A phenylalanine on a loop, near a helix and several strands, marks this site on the target, a SnoaL-like domain-containing protein from Mycobacteriaceae. The binder is a helical minibinder of 63 residues. Every structure and outcome here is a computer prediction, untested by experiment.

Target: MRPVGSSLHCFPPRPAPRAALPQYFFLSGWPTVRSVESPDPAGTGVVERYLQCLAAHDWDGLAGTIADDGLTREGPFRDVIEGKAEYLDYLRRVLTELPGHRLEVQRVSHVDAGRCYVELTEAFDIDGATRRWPECILFERGGDGLISHISVFFKQGR

Starting binder: EKSPREKILALLEEVLASGKPKRPEEILEEVHRRIMKDKNFAKLIPYFLLMFDELIEIIRERQ

A model of the two together, with the target as the first chain:
């Protein structure tokens, strides 16, 4: 039976949480700490700034990280939002309804000048309890260094 | 008045009754699309996220 959600295949799940990267990443020579502020020559820190602004509900700062034209945000249900203004309105309205919303960033992986993957857990309070949604987000930047495509992938199931 | 959960389940029943999308992921996309048309969609989205596995099981049971 195929897993529900049809997401990209990942691996045998490790149940929770060690939060740490697997040890063999060290053998590849890649940095293993929470990354970081390592400057990206074409758009230094834009994804990190996006995450900071989102966590702080700094909508003006968030807007500054997103391309003015051509934003596509693909959500975890194949739901697509086209346009910077539409996406910012969506975020502002939804996050206002989520008490305790916060981001717990585990890893930021800059693949090249235009692509960055972020592993994080979104948490929020609903029905008197904290809920956690581990996810991966792919950010793509255009030639202006600003975010032009966002793809959200949830970890499926428990 | 209906709770967010009840509204989402009612939307799923409407989509299933229509018979248009048949694949589970397409059914869920249509439910999400209908949620986004609700003026209170922001209150519904968190419940849609929480109910995701349950919605899939309902769809499977109806097939």
């Amino acid at each position: 039976m195929r897993p529900v959600g049809s997401s990209l295949h990942c691996f045998p799940p490790r149940p929770a949480p060690r939060a740490a990267l697997p040890q063999y990443f060290f053998l590849s020579g890649w940095p293993t700490v929470r990354s970081v502020e390592s400057p990206d020559p074409a758009g230094t820190g834009v994804v990190e700034r996006y995450l900071q602004c989102l966590a702080a509900h700094d909508w003006d700062g968030l807007a500054g990280t997103i391309a003015d034209d051509g934003l596509t945000r693909e959500g975890p249900f194949r739901d697509v939002i086209e346009g910077k203004a539409e996406y910012l309105d969506y975020l502002r309205r939804v996050l206002t309804e989520l008490p305790g919303h916060r981001l717990e960033v585990q890893r930021v992986s800059h693949v090249d000048a235009g692509r960055c993957y972020v592993e994080l857990t979104e948490a929020f309070d609903i029905d008197g309890a904290t809920r956690r949604w581990p996810e991966c987000i792919l950010f793509e930047r255009g030639g202006d260094g600003l975010i032009s495509h966002i793809s959200v992938f949830f970890k499926q199931g428990r | 008045e209906k709770s967010p959960r009840e509204k989402i389940l009612a939307l799923l029943e409407e989509v299933l009754a229509s018979g248009k999308p048949k694949r589970p992921e397409e059914i869920l996309e249509e439910v999400h699309r209908r949620i986004m048309k609700d003026k209170n969609f922001a209150k519904l989205i968190p419940y849609f996220l929480l109910m995701f596995d349950e919605l899939i099981e309902i769809i499977r049971e109806r097939q």

Residues numbered above 63 always belong to the target. Each design mutates the running best, initially the starting binder.

## Design 1

Aspartate goes in place of the binder's Glu57, a third-helix residue with no steady target contact. Should we worry about binding?

No, predicted binding is about the same. The pose shifts, but the shorter acid also makes no lasting contact.

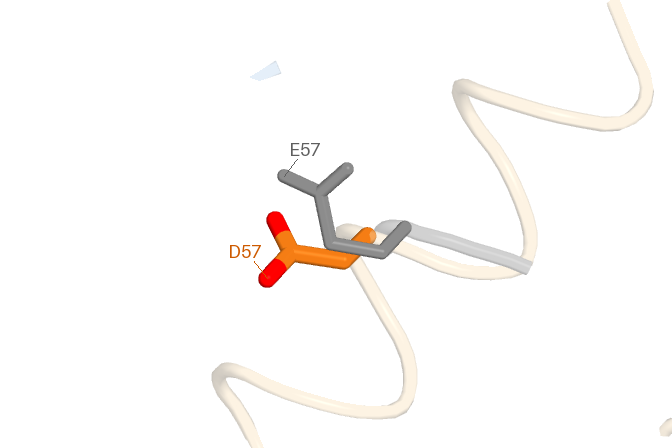
Aspartate in place of Glu57, with no target residue near enough to draw; close-ups show old side chains gray, new ones orange and target residues blue. Each close-up shows one of several predicted models, with close polar atoms joined by dashes; the text follows the consensus of the predictions, so the two can differ.

## Design 2

Glutamine goes in place of Ala42, which rests against Arg93, Val94 and Glu97 of the target's helix, and methionine in place of Arg60, which has no steady partner. Would this be expected to raise or lower binding?

Neither, most likely. Gln42 meets Tyr90 and Arg93, while Met60 stays free. As the binder shifts, Lys39 gains Arg93 and Phe41 loses Arg93 and Val94, so gains may offset losses.

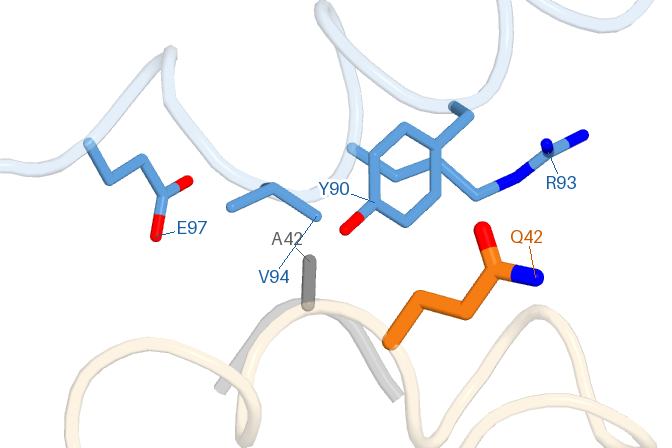
Glutamine in place of Ala42, with target Tyr90, Arg93, Val94 and Glu97.

## Design 3

Would methionine in place of Gln63, the binder's last residue and without steady target contact, tighten or loosen the modelled grip?

Neither, likely. Methionine finds no lasting partner either.

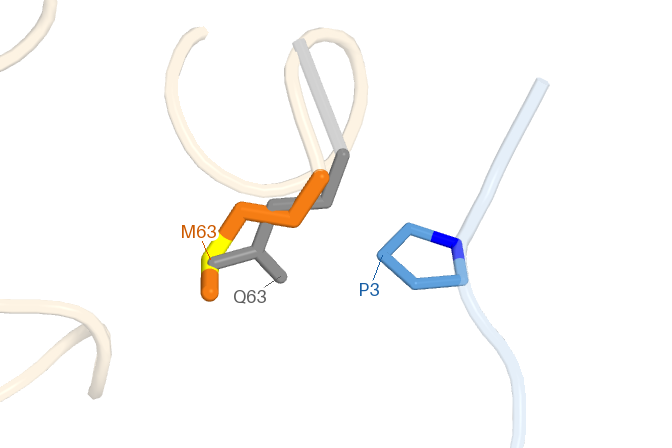
Methionine in place of Gln63, the old binder laid onto the new pose, near target Pro3.

## Design 4

Asp53, in the third helix, has no stable contact with the target. Does proline in its place enhance predicted affinity?

No, it is comparable. Pro53 also stays off the target, and although proline often disrupts helices, no penalty shows here.

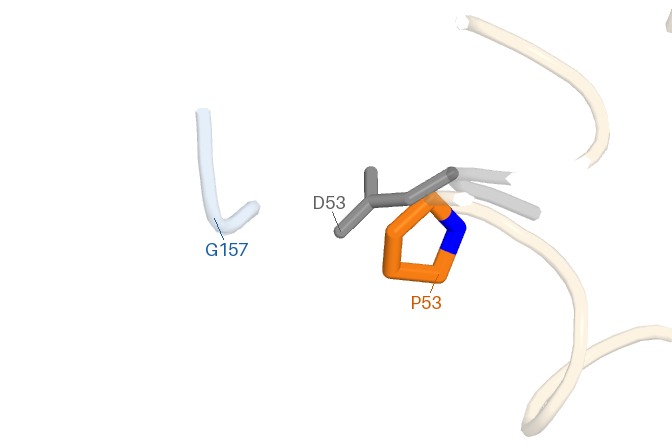
Proline in place of Asp53, near target Gly157.

## Design 5

Leucine goes in place of Glu29, whose side chain forms a salt bridge from the second helix to the target's Arg78, and glycine in place of the unengaged Arg60. Might this wreck binding?

No, it seems to leave predicted binding alone. Leu29 lies against Asp79 in a shifted pose, and Gly60 remains free. The salt bridge appears dispensable.

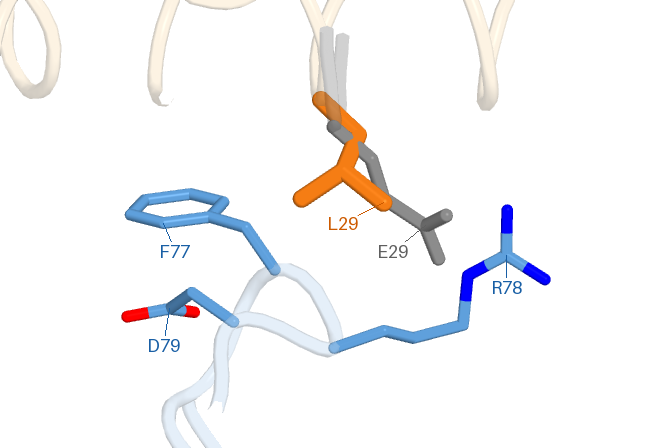
Leucine in place of Glu29, with target Phe77, Arg78 and Asp79.

## Design 6

Tryptophan goes in place of Pro46, which touches the target's Leu98 from the third helix, and tyrosine in place of the unengaged Arg60. Should predicted binding rise or fall?

It likely stays level. Trp46 reaches Val94, Leu98 and Phe124, and Tyr60 finds no partner. The binder moves and Lys43 leaves Glu97, perhaps cancelling any benefit from the larger ring.

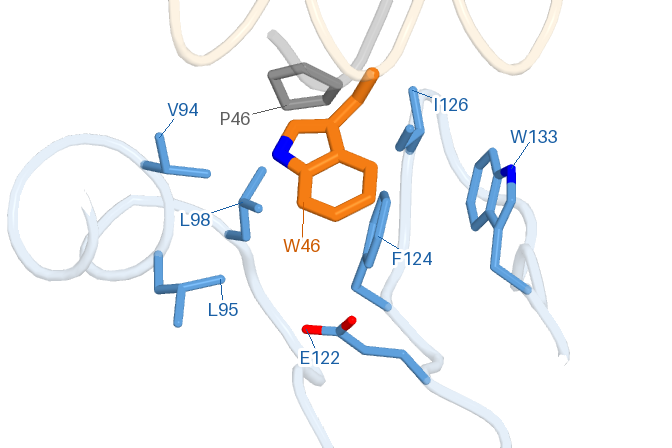
Tryptophan in place of Pro46, with target residues including Val94, Leu98 and Phe124.

## Design 7

Histidine goes in place of Phe41, which lies against Tyr90, Arg93 and Val94, and asparagine in place of Tyr47, which touches Ile126 and Asp127 and hydrogen-bonds to the latter. Would the modelled grip tighten or loosen?

Loosen, by a large margin. No reliable placement emerges, so new contacts are unknown. Smaller, more polar side chains plausibly give up hydrophobic packing, but either mutation could be responsible.

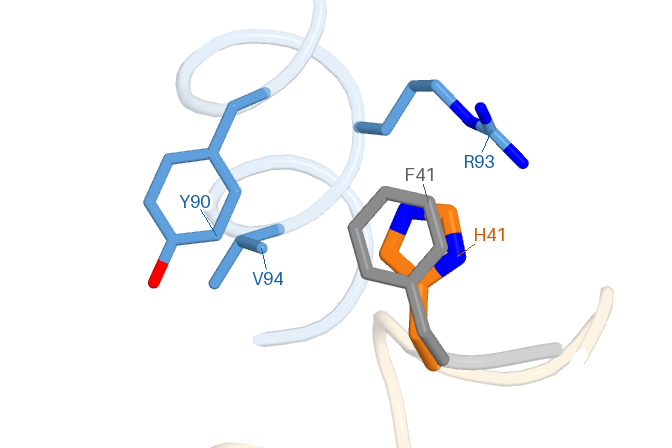
Histidine in place of Phe41, laid onto the earlier pose, with target Tyr90, Arg93 and Val94.

## Design 8

Ala42 sits against the target's Arg93, Val94 and Glu97. Does arginine in its place enhance predicted affinity?

No, it is diminished, and the binder's position becomes uncertain. Since glutamine was tolerated, size alone is a doubtful explanation; a long, positive side chain beside Arg93 may be the trouble.

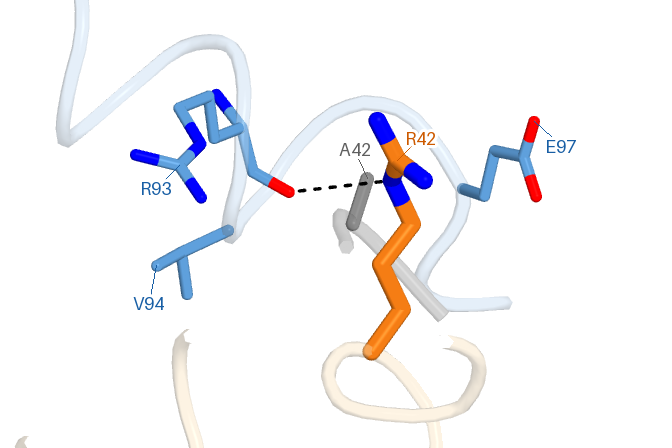
Arginine in place of Ala42, with target Arg93, Val94 and Glu97.

## Design 9

Isoleucine goes in place of Leu49, which meets the aromatic Phe77, Trp133 and Phe154, and methionine in place of Leu50, which meets Ile126, Arg131 and Trp133. Is there reason to fear for binding?

No, the prediction is about unchanged. Ile49 keeps the same partners, and Met50 loses only Trp133. Both remain hydrophobic, which probably suits this largely nonpolar patch.

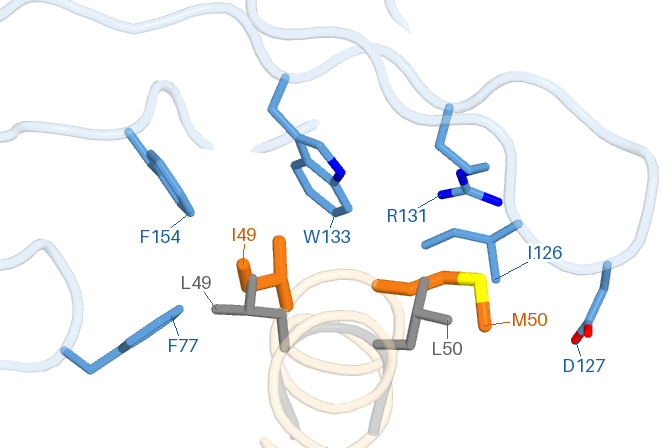
Isoleucine in place of Leu49 and methionine in place of Leu50, with target Phe77, Ile126, Arg131, Trp133 and Phe154.

## Design 10

Aspartate goes in place of Glu25, which grazes Arg78 from the second helix, and phenylalanine in place of Ile45, which touches Val94. Would this be expected to raise or lower binding?

Neither, most likely. Asp25 forms a salt bridge with Arg78, and Phe45 adds Phe77. But the shifted pose brings the binder's Arg23 near the like-charged Arg78 and parts Tyr47 from Ile126, possibly offsetting those gains.

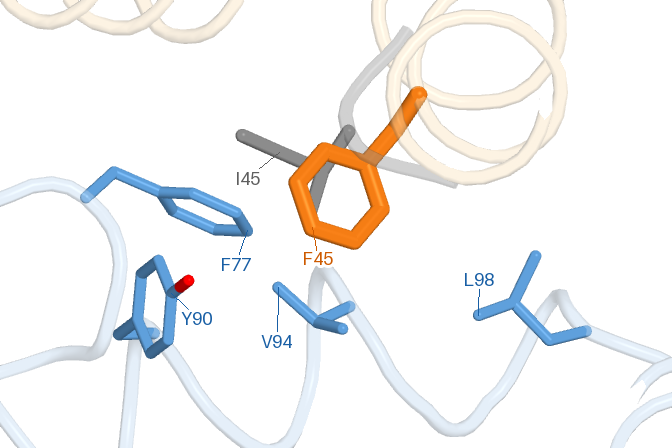
Phenylalanine in place of Ile45, with target Phe77, Tyr90, Val94 and Leu98.

## Design 11

Tyrosine goes in place of Lys43, which touches Glu97, and methionine in place of Leu50, which contacts Ile126, Arg131 and Trp133. Does the modelled grip tighten or loosen?

Neither, likely. Tyr43 only brushes Arg93, and Met50 again drops Trp133. In the altered pose, a new salt bridge from Lys39 to Asp89 may compensate for Phe41's lost packing and Tyr47's lost hydrogen bond.

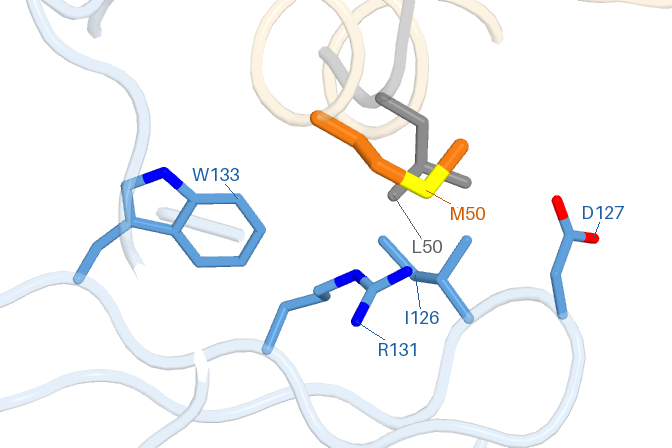
Methionine in place of Leu50, with target Ile126, Asp127, Arg131 and Trp133.

## Design 12

Glu29 pairs with the target's Arg78. Does uncharged glutamine in its place enhance predicted affinity?

No, it is comparable. The pose shifts and Gln29 still touches Arg78 without a salt bridge, again suggesting that the charge contributes little.

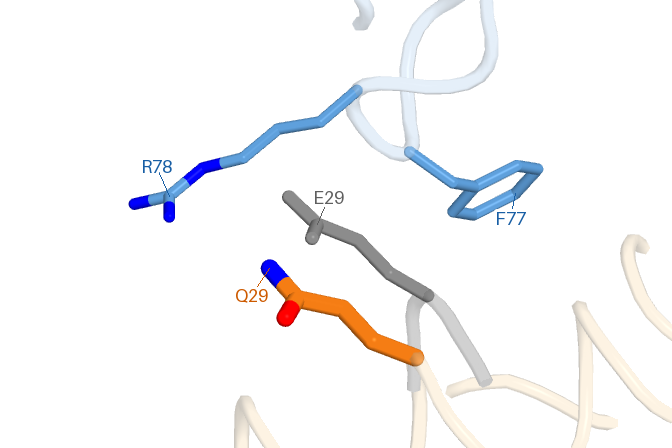
Glutamine in place of Glu29, with target Phe77 and Arg78.

## Design 13

Methionine goes in place of Glu29, the partner of Arg78, and glutamate in place of Leu50, which lies on Ile126, Arg131 and Trp133. Should we worry about binding?

Yes, it is predicted to worsen, with no dependable pose. Position 29 has tolerated other uncharged residues, so suspicion falls on placing a charge against Ile126 and Trp133, though neither mutation is tested alone.

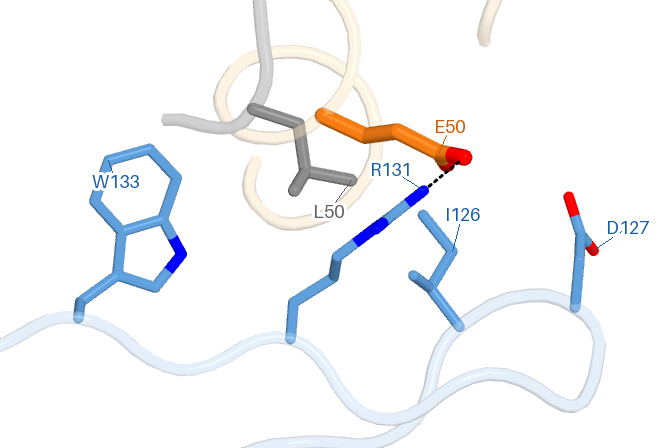
Glutamate in place of Leu50, with target Ile126, Asp127, Arg131 and Trp133.

## Design 14

Leucine goes in place of Phe52, which touches Phe77 from the third helix, and glutamate in place of the unengaged Arg60. Would this be expected to raise or lower binding?

Raise it, most likely, and this becomes the running best. The pose shifts, Leu52 keeps Phe77, and Glu60 has no steady partner. These contacts do not explain the gain; a better fit for leucine or the changed charge could contribute.

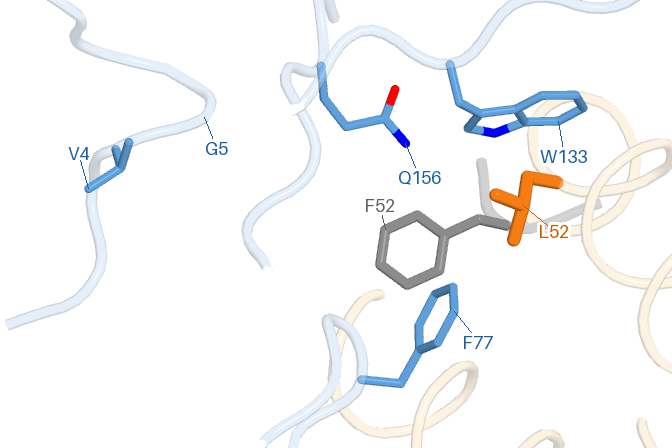
Leucine in place of Phe52, with target residues including Phe77, Trp133 and Gln156.

## Design 15

With Leu52 and Glu60 retained, isoleucine goes in place of Phe41, which covers Tyr90, Arg93 and Val94, and tyrosine in place of Ile45, which touches Val94. Would the modelled grip tighten or loosen?

Loosen. Tyr45 adds Phe77, but Ile41 loses Tyr90, and the shift separates Ala42 from Arg93 and Lys43 from Glu97. Phenylalanine was tolerated at 45, so the missing ring at 41 or tyrosine's hydroxyl may be the cost.

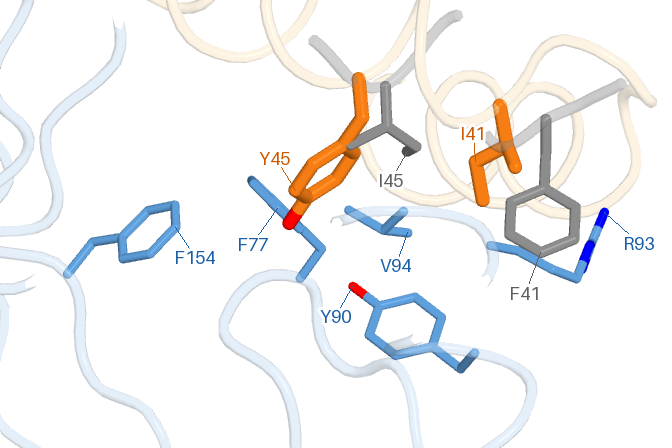
Isoleucine in place of Phe41 and tyrosine in place of Ile45, with target Phe77, Tyr90, Arg93, Val94 and Phe154.

## Design 16

In the running best, Leu50 touches Ile126 and Arg131 and makes a backbone hydrogen bond to the latter. Does isoleucine in its place enhance predicted affinity?

Yes, and this mutation is carried forward. Ile50 loses the hydrogen bond but adds Phe124, while the shifted Leu52 reaches Trp133. Branching nearer the backbone probably fits this hydrophobic surface better than leucine or methionine does.

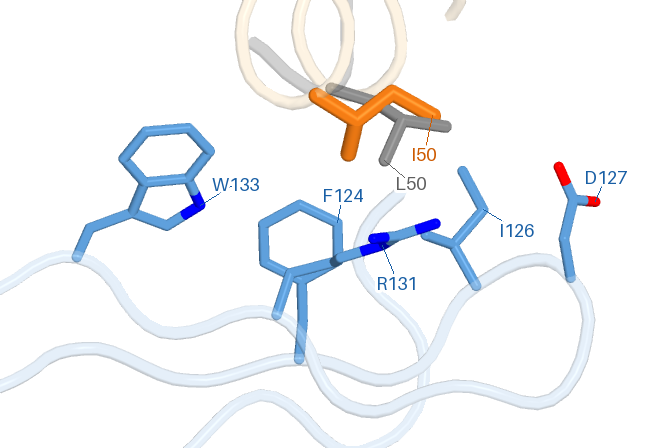
Isoleucine in place of Leu50, with target Phe124, Ile126, Asp127, Arg131 and Trp133.

## Design 17

Tryptophan goes in place of Phe41, which contacts Tyr90, Arg93 and Val94, and alanine in place of Pro46, which now touches Glu97 and Leu98. Might this wreck binding?

No, it is predicted to enhance it, and both mutations are kept. Trp41 holds Tyr90 and Arg93, and Ala46 keeps proline's partners. The pose adjusts: Ile50 gains Leu98 and the backbone bond to Arg131, and Leu52 gains Phe154, though Lys43 loses a salt bridge to Glu97. A broader ring or a more regular helix could be responsible.

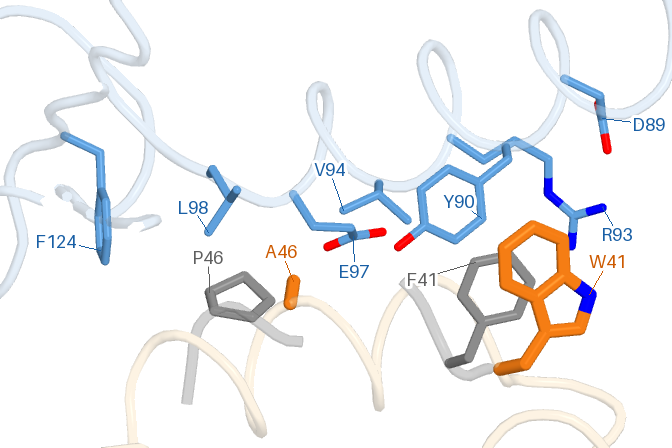
Tryptophan in place of Phe41 and alanine in place of Pro46, with target residues including Tyr90, Arg93, Glu97 and Leu98.

## What the target favors

Design 17 is the overall best, carrying Trp41, Ala46, Ile50, Leu52 and Glu60. It is predicted to bind far better than the starting binder, with a confidently modelled interface.

Final binder: EKSPREKILALLEEVLASGKPKRPEEILEEVHRRIMKDKNWAKLIAYFLIMLDELIEIIEERQ

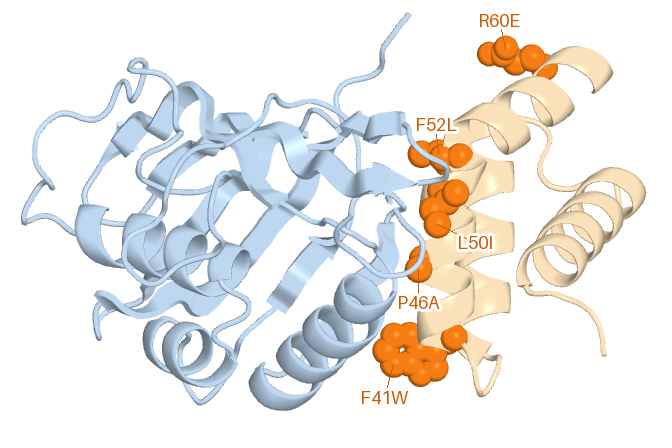
The final complex, target pale blue and binder pale orange, with side chains that differ from the start as orange spheres.

The predictions favor a hydrophobic face on the binder's third helix. Phe48, Leu49 and Leu52 gather on the target's Phe77, with leucine or isoleucine at 49 also meeting Trp133 and Phe154. Ile45 covers Val94, and Ile50, the only improvement isolated by a single mutation, fits against Leu98, Phe124 and Ile126. A large aromatic appears to suit 41, beside Tyr90 and Arg93, and alanine serves at 42 and 46. On the second helix, Glu29 and His32 meet the stretch from Phe77 to Asp79, but the salt bridge to Arg78 seems optional.

The predictions argue against arginine at 42 and, less certainly because those mutations came in pairs, against glutamate at 50, histidine or isoleucine at 41, tyrosine at 45 and asparagine at 47.